# Mutating a minibinder against a helix-turn-helix protein

The target is a DNA binding HTH domain-containing protein from Thermodesulfobacteriota: MPALLTKENRPLYFPLFLKEARDAFEKGYIVNLLELTKGNVSRAAELAGKYRTDFYNLLKKHHLKSEDFKNR

The starting binder has 76 residues: DEEEESEEERRAAIILIKLFIKVIIEVRRRAREQGASREEVRRIIRELKEEFKDIHRGPNVRKVIEAIFEIIMAED

A model of the two together, with the target as the first chain:
């Protein structure tokens, strides 16, 4: 969080800032769902109300692996 | 089984709501630091609300997200 605020070009960052906020939220939600379901992607997708393929695409977008949540 | 599924669904919804609130607080803070107008902040929050609703497609959670958005906008 603080690192995002120390970057230059603050007034020109509003469109990029919006994208960053959306991406961070998206990733945080996916991570929390995987933690809740202990890496069960099918269940995490159901909880999000998404098709499994859509959920896998989100995992790829954020470089997440369901295996990392199964042995916690 | 039904109670267990309902509890997981409720916990997932709470996660989304907490993240929605946390992101809105951070967005308002950063926008204030950068001198964004009230209208710009409202637009950004409205776009984020749609993203949050698109990520979780359950109708009950989407209604809660809308209600929280309305409360936040009424305060501004």
């Amino acid at each position: 969080m603080p690192a995002l605020l120390t970057k230059e070009n603050r007034p020109l960052y509003f469109p990029l800032f919006l994208k960053e906020a959306r991406d961070a939220f998206e990733k945080g939600y996916i991570v929390n769902l995987l933690e809740l379901t202990k890496g069960n992607v099918s269940r995490a997708a159901e909880l999000a109300g998404k098709y499994r393929t859509d959920f896998y695409n989100l995992l790829k977008k954020h470089h997440l692996k369901s295996e990392d949540f199964k042995n916690r | 089984d039904e109670e267990e599924e309902s509890e997981e669904e409720r916990r997932a919804a709470i996660i989304l709501i907490k993240l929605f609130i946390k992101v809105i607080i951070e967005v308002r803070r950063r926008a204030r630091e950068q001198g964004a107008s009230r209208e710009e902040v409202r637009r950004i929050i409205r776009e984020l609300k749609e993203e949050f609703k698109d990520i979780h497609r359950g109708p009950n959670v989407r209604k809660v997200i809308e209600a929280i958005f309305e409360i936040i906008m009424a305060e501004d």

Every structure and outcome here comes from computational prediction, and no binding has been measured.

The site is largely helical. Target F14, F17, L18, A21, F25, Y29, L36 and L47 form a hydrophobic strip, bordered by the charged R22 and R43. Two binder helices and their adjoining loops cover it. Each variant is compared with its parent, the best design so far.

## E33F/E51V/F52D

What E33F/E51V/F52D does to predicted binding is weaken it. In helix 2 of the parent, E51 lies against target R22 and F52 against target F25, while E33 in helix 1 has no lasting contact. The variant cannot be placed reliably. Putting a carboxylate against an aromatic ring is a plausible cost, though that mutation is not isolated.

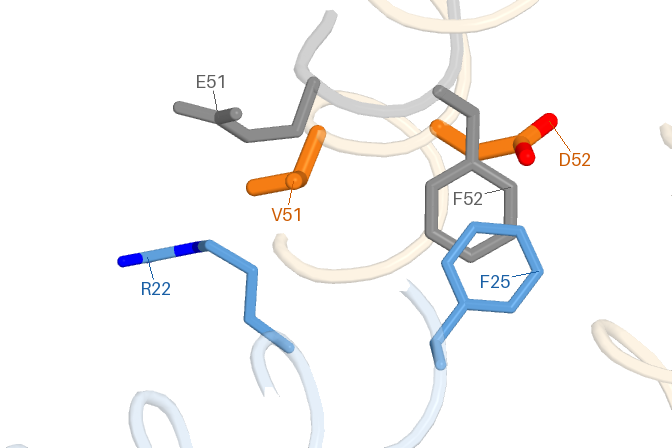
E51V and F52D near target R22 and F25, with old side chains gray, new ones orange and target residues blue. The close-ups each come from a single predicted structure, whose polar contacts are dashed; the description keeps to bonds found in a majority of the models.

## A12N/E26L/E33D

The A12N/E26L/E33D variant's modelled affinity is lower than the parent's. Of these helix 1 positions, only A12 makes a steady contact, with target L47. Asparagine may be too large or polar for that spot, but the variant's binding geometry is uncertain.

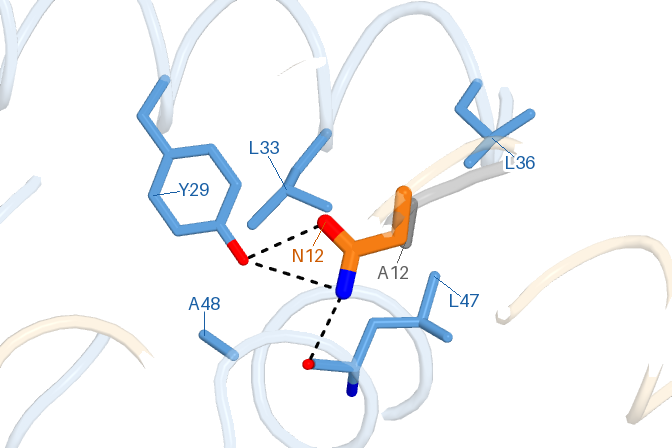
A12N with target Y29, L33, L36, L47 and A48.

## R11P/L19A/K22A/H56K

The set R11P/L19A/K22A/H56K underperforms the parent in prediction, and no dependable complex emerges. In the parent, R11 touches target L36, L19 covers target F25 and Y29, and loop residue H56 hydrogen-bonds to the backbone of target L47. Binder K22 has no regular partner. The mutations threaten those contacts, and proline may also distort helix 1.

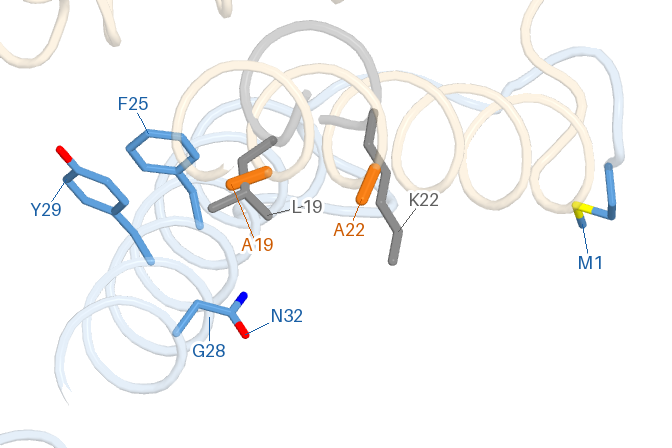
L19A and K22A with target F25, G28, Y29 and N32.

## E33R/L48F/E51A

E33R/L48F/E51A is predicted to be roughly neutral for binding. In helix 2, F48 keeps target A21 but trades target L18 for R22 and F25. Binder A51 only grazes target R22, binder E47 leaves target L18, and binder R33 stays unengaged. Gains and losses may cancel, and the parent is kept.

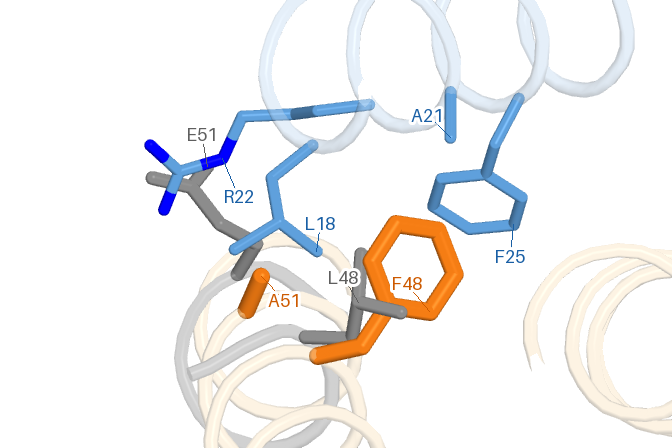
L48F and E51A beside target L18, A21, R22 and F25.

## R11I

R11I leaves predicted binding about where it was. Isoleucine rests on target L36 as arginine does, suggesting that this helix 1 contact uses the side chain's carbons and does not need its charge.

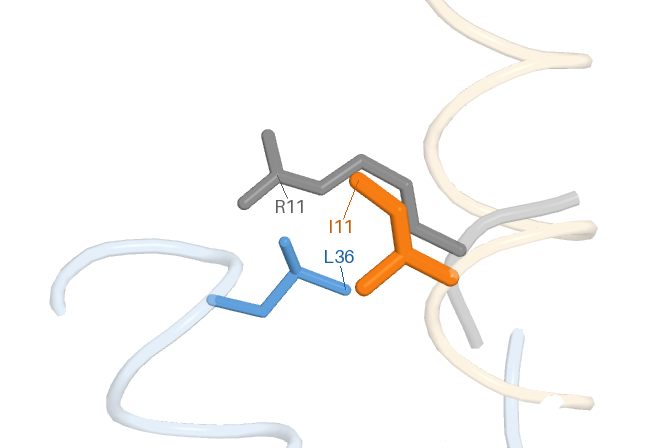
R11I beside target L36.

## R11K

The R11K variant's computed affinity seems much the same as the parent's. Lysine retains both the positive charge and the contact with target L36. Binder position 11 looks tolerant, but neither replacement is carried forward.

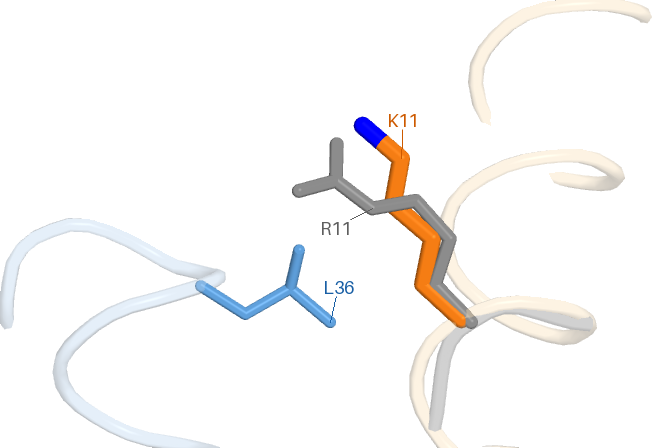
R11K beside target L36.

## E8K/E9R/L16K

Set against the parent, E8K/E9R/L16K falls short in prediction. In the parent's helix 1, E8 forms a salt bridge with target R43, E9 touches target L47, and L16 meets target F25 and Y29. The variant's placement is unresolved, but positive charges near an arginine and on a hydrophobic patch could both be costly.

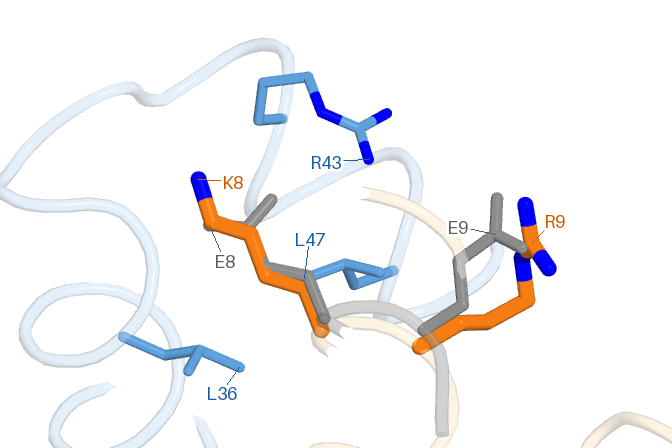
E8K and E9R near target L36, R43 and L47.

## A36R/L48N/F52L

A36R/L48N/F52L is strongly unfavorable for modelled binding. The parent's loop residue A36 contacts target F14, its L48 covers target L18 and A21, and its F52 meets target F25. Making positions 36 and 48 polar probably undermines hydrophobic packing, although there is no trustworthy structure to confirm this.

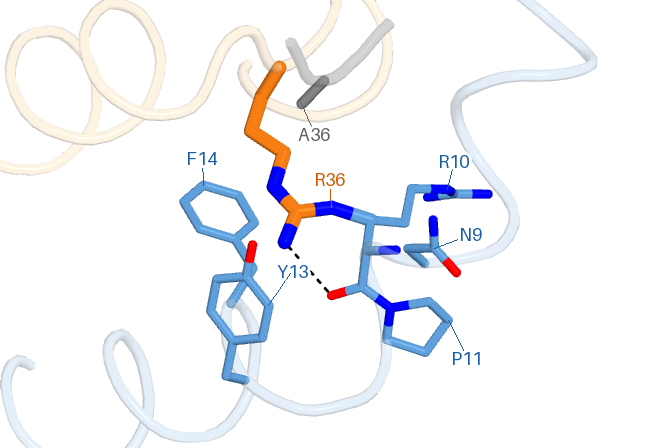
A36R with target N9, R10, P11, Y13 and F14.

## I15Q/E26M/R29W

The expected effect of I15Q/E26M/R29W is to weaken binding. Binder I15 sits against target Y29 and N32, whereas binder E26 and R29, further along helix 1, have no stable contacts. Losing the nonpolar isoleucine is the natural suspect, but how this variant docks is unclear.

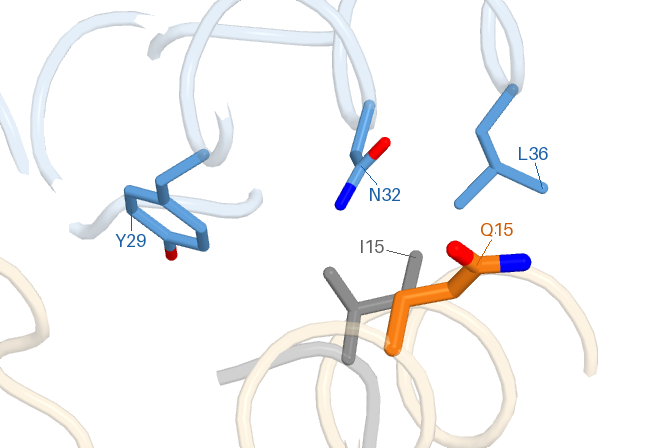
I15Q near target Y29, N32 and L36.

## E33A

The E33A variant appears to match the parent in predicted affinity. Neither side chain engages the target steadily. A backbone hydrogen bond between binder R57 and target A48 disappears without evident cost. The starting design remains the parent.

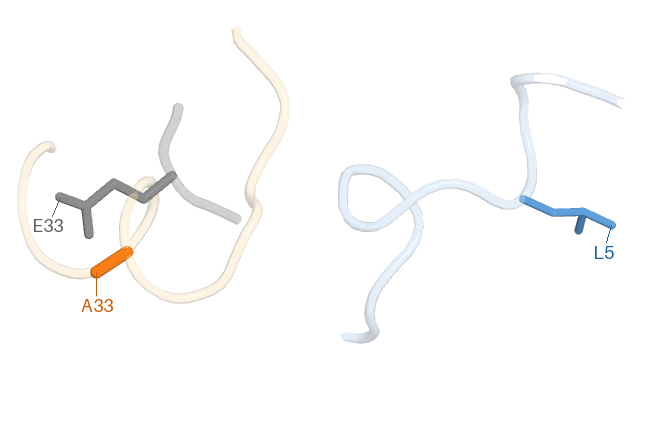
E33A with target L5.

## L19E/A31L/R57N

The set L19E/A31L/R57N outperforms the parent in prediction and is carried forward. In helix 1, E19 keeps target F25, exchanges target Y29 for G28, and hydrogen-bonds to target N32. Glutamate can pack with its methylenes while its tip accepts a hydrogen bond. Binder A31 only brushes target F14, but the longer L31 reaches target F17. In the loop, N57 gives up the arginine's contacts with target A48 and G49.

Elsewhere, binder I15 gains target L36 and binder V23 gains target A21, while binder E47 loses target L18. No single mutation can be credited.

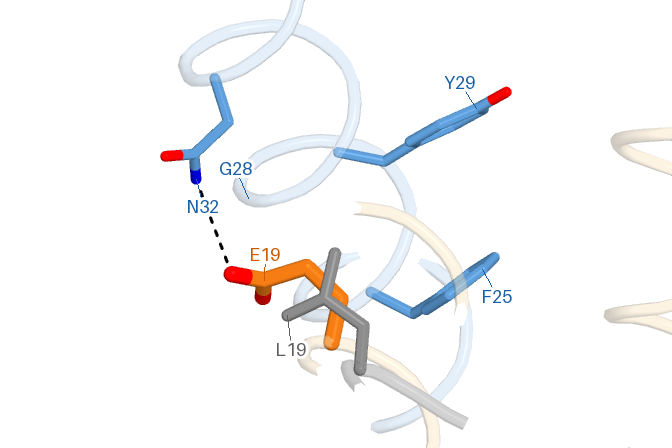
L19E with target F25, G28, Y29 and N32.

## F52I

F52I is favorable for predicted binding and joins the parent. Both side chains contact target F25 from helix 2, and binder Q34 loses its contact with target F17. The contacts alone do not explain the gain. Perhaps the compact, branched isoleucine fits the ring better.

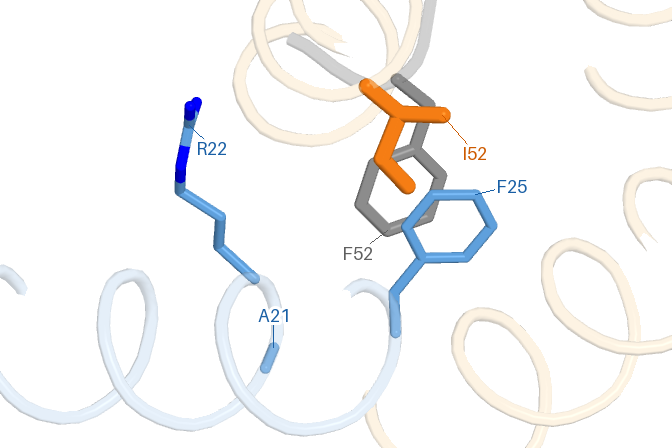
F52I beside target A21, R22 and F25.

## A12R/Q34K/E40D/L48Y

What A12R/Q34K/E40D/L48Y does to computed binding is weaken it sharply, leaving no credible docked arrangement. In the parent, A12 faces target L47, and L48 nestles among target L18, A21 and R22. Binder Q34 skims target L4 and F14, and binder E40 touches target L4. Larger, more polar residues at 12 and 48 may crowd the interface.

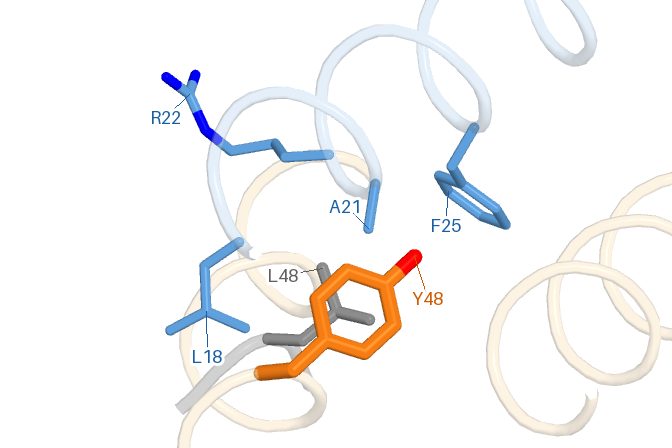
L48Y with target L18, A21, R22 and F25.

## E8R/E47R/L48M/I52W

The E8R/E47R/L48M/I52W variant's predicted affinity is far below the parent's, and the binder shifts on the target. Binder R8 replaces the salt bridge to target R43 with a close approach of like charges. In helix 2, R47 leaves target L18, M48 retains only target L18, and W52 spreads across target A21, R22 and F25. Target R22 switches its salt bridge from binder E51 to D54. Repulsion and added bulk may both contribute.

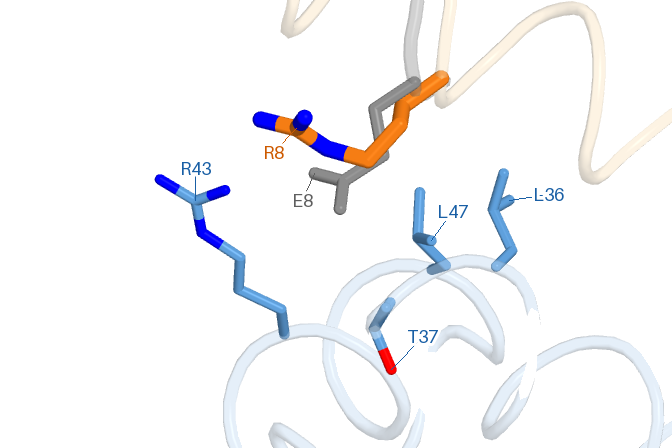
E8R near target L36, T37, R43 and L47.

## E47A

E47A stands about level with the parent in prediction and is not retained. Alanine still touches target L18, and binder I44 gains target F17. The carboxylate at this helix 2 position seems dispensable.

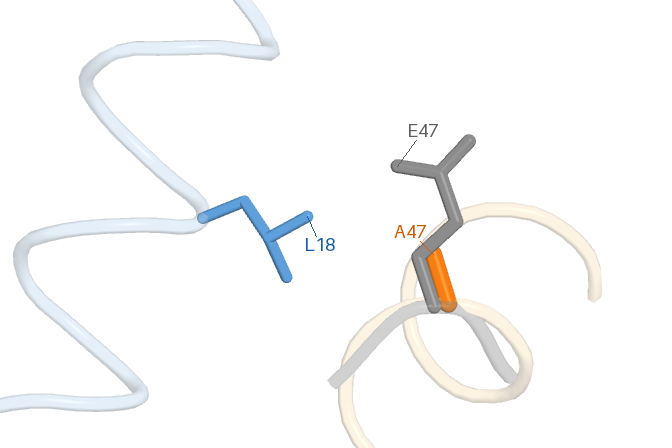
E47A beside target L18.

## D1S/I14L/L16A/Q34A

D1S/I14L/L16A/Q34A is strongly favorable for predicted binding and becomes the parent. Binder positions 1 and 14 make no steady contact before or after, and A16 keeps the leucine's contact with target Y29. Late in helix 1, where Q34 had only glancing contacts, A34 settles against target M1 and L5 and forms a backbone-to-backbone hydrogen bond with L5.

Binder E40 and D54 gain salt bridges to target R10 and R22, respectively, and binder I15 reaches target L33. The hydrogen bonds from binder E19 and H56 are lost. Smaller side chains may allow closer seating, but their individual effects are unknown.

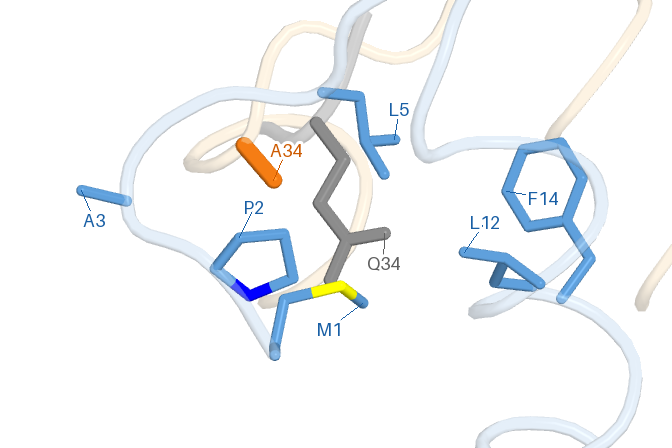
Q34A with target M1, P2, A3, L5, L12 and F14.

## E5L/A16L/A36V/E51K

E5L/A16L/A36V/E51K is expected to weaken binding. Binder position 5 still only grazes target R43, V36 loses faint contacts with target L5 and R10, and K51 leaves target L18 while staying beside the like-charged target R22. The restored binder L16 adds target F25, and binder E19 regains its hydrogen bond to target N32.

However, binder I15 loses target L33, binder A34 loses target M1, and binder R30 loses its salt bridge to target E20. A local gain in packing may come at the expense of the wider fit.

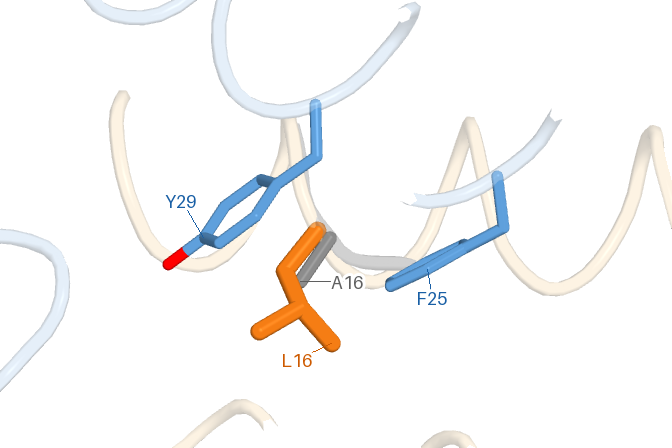
A16L beside target F25 and Y29.

## The resulting design

The best design, predicted to bind far better than the start, carries D1S/I14L/L16A/L19E/A31L/Q34A/F52I/R57N: SEEEESEEERRAALIAIKEFIKVIIEVRRRLREAGASREEVRRIIRELKEEIKDIHNGPNVRKVIEAIFEIIMAED

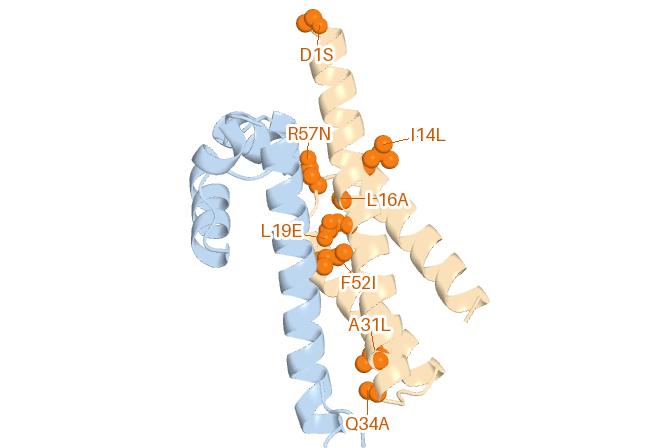
The final complex, with the target pale blue, the binder pale orange and side chains that differ from the start as orange spheres.

## What the target wants from a binder

The predictions favor nonpolar coverage of the target's hydrophobic strip. Binder I15 covers target Y29, L33 and L36, while binder F20, V23, I52 and I55 surround target F25. Binder L48 meets target L18 and A21, and binder L31 and I44 cover target F14 and F17. Isoleucine at 52 is the only improvement isolated by a single mutation. Evidence from combined mutations favors alanine at binder positions 12, 16 and 34.

Around this core, the favored design pairs opposite charges: binder E8 and E9 with target R43, binder E40 with target R10, binder D54 with target R22, and binder R30 with target E20. Binder positions 11, 33 and 47 tolerate the single mutations tried.

The predictions disfavor combinations that put positive charge at binder position 8, proline in helix 1, polar side chains at 12, 15, 48 or 52, or tryptophan at 52.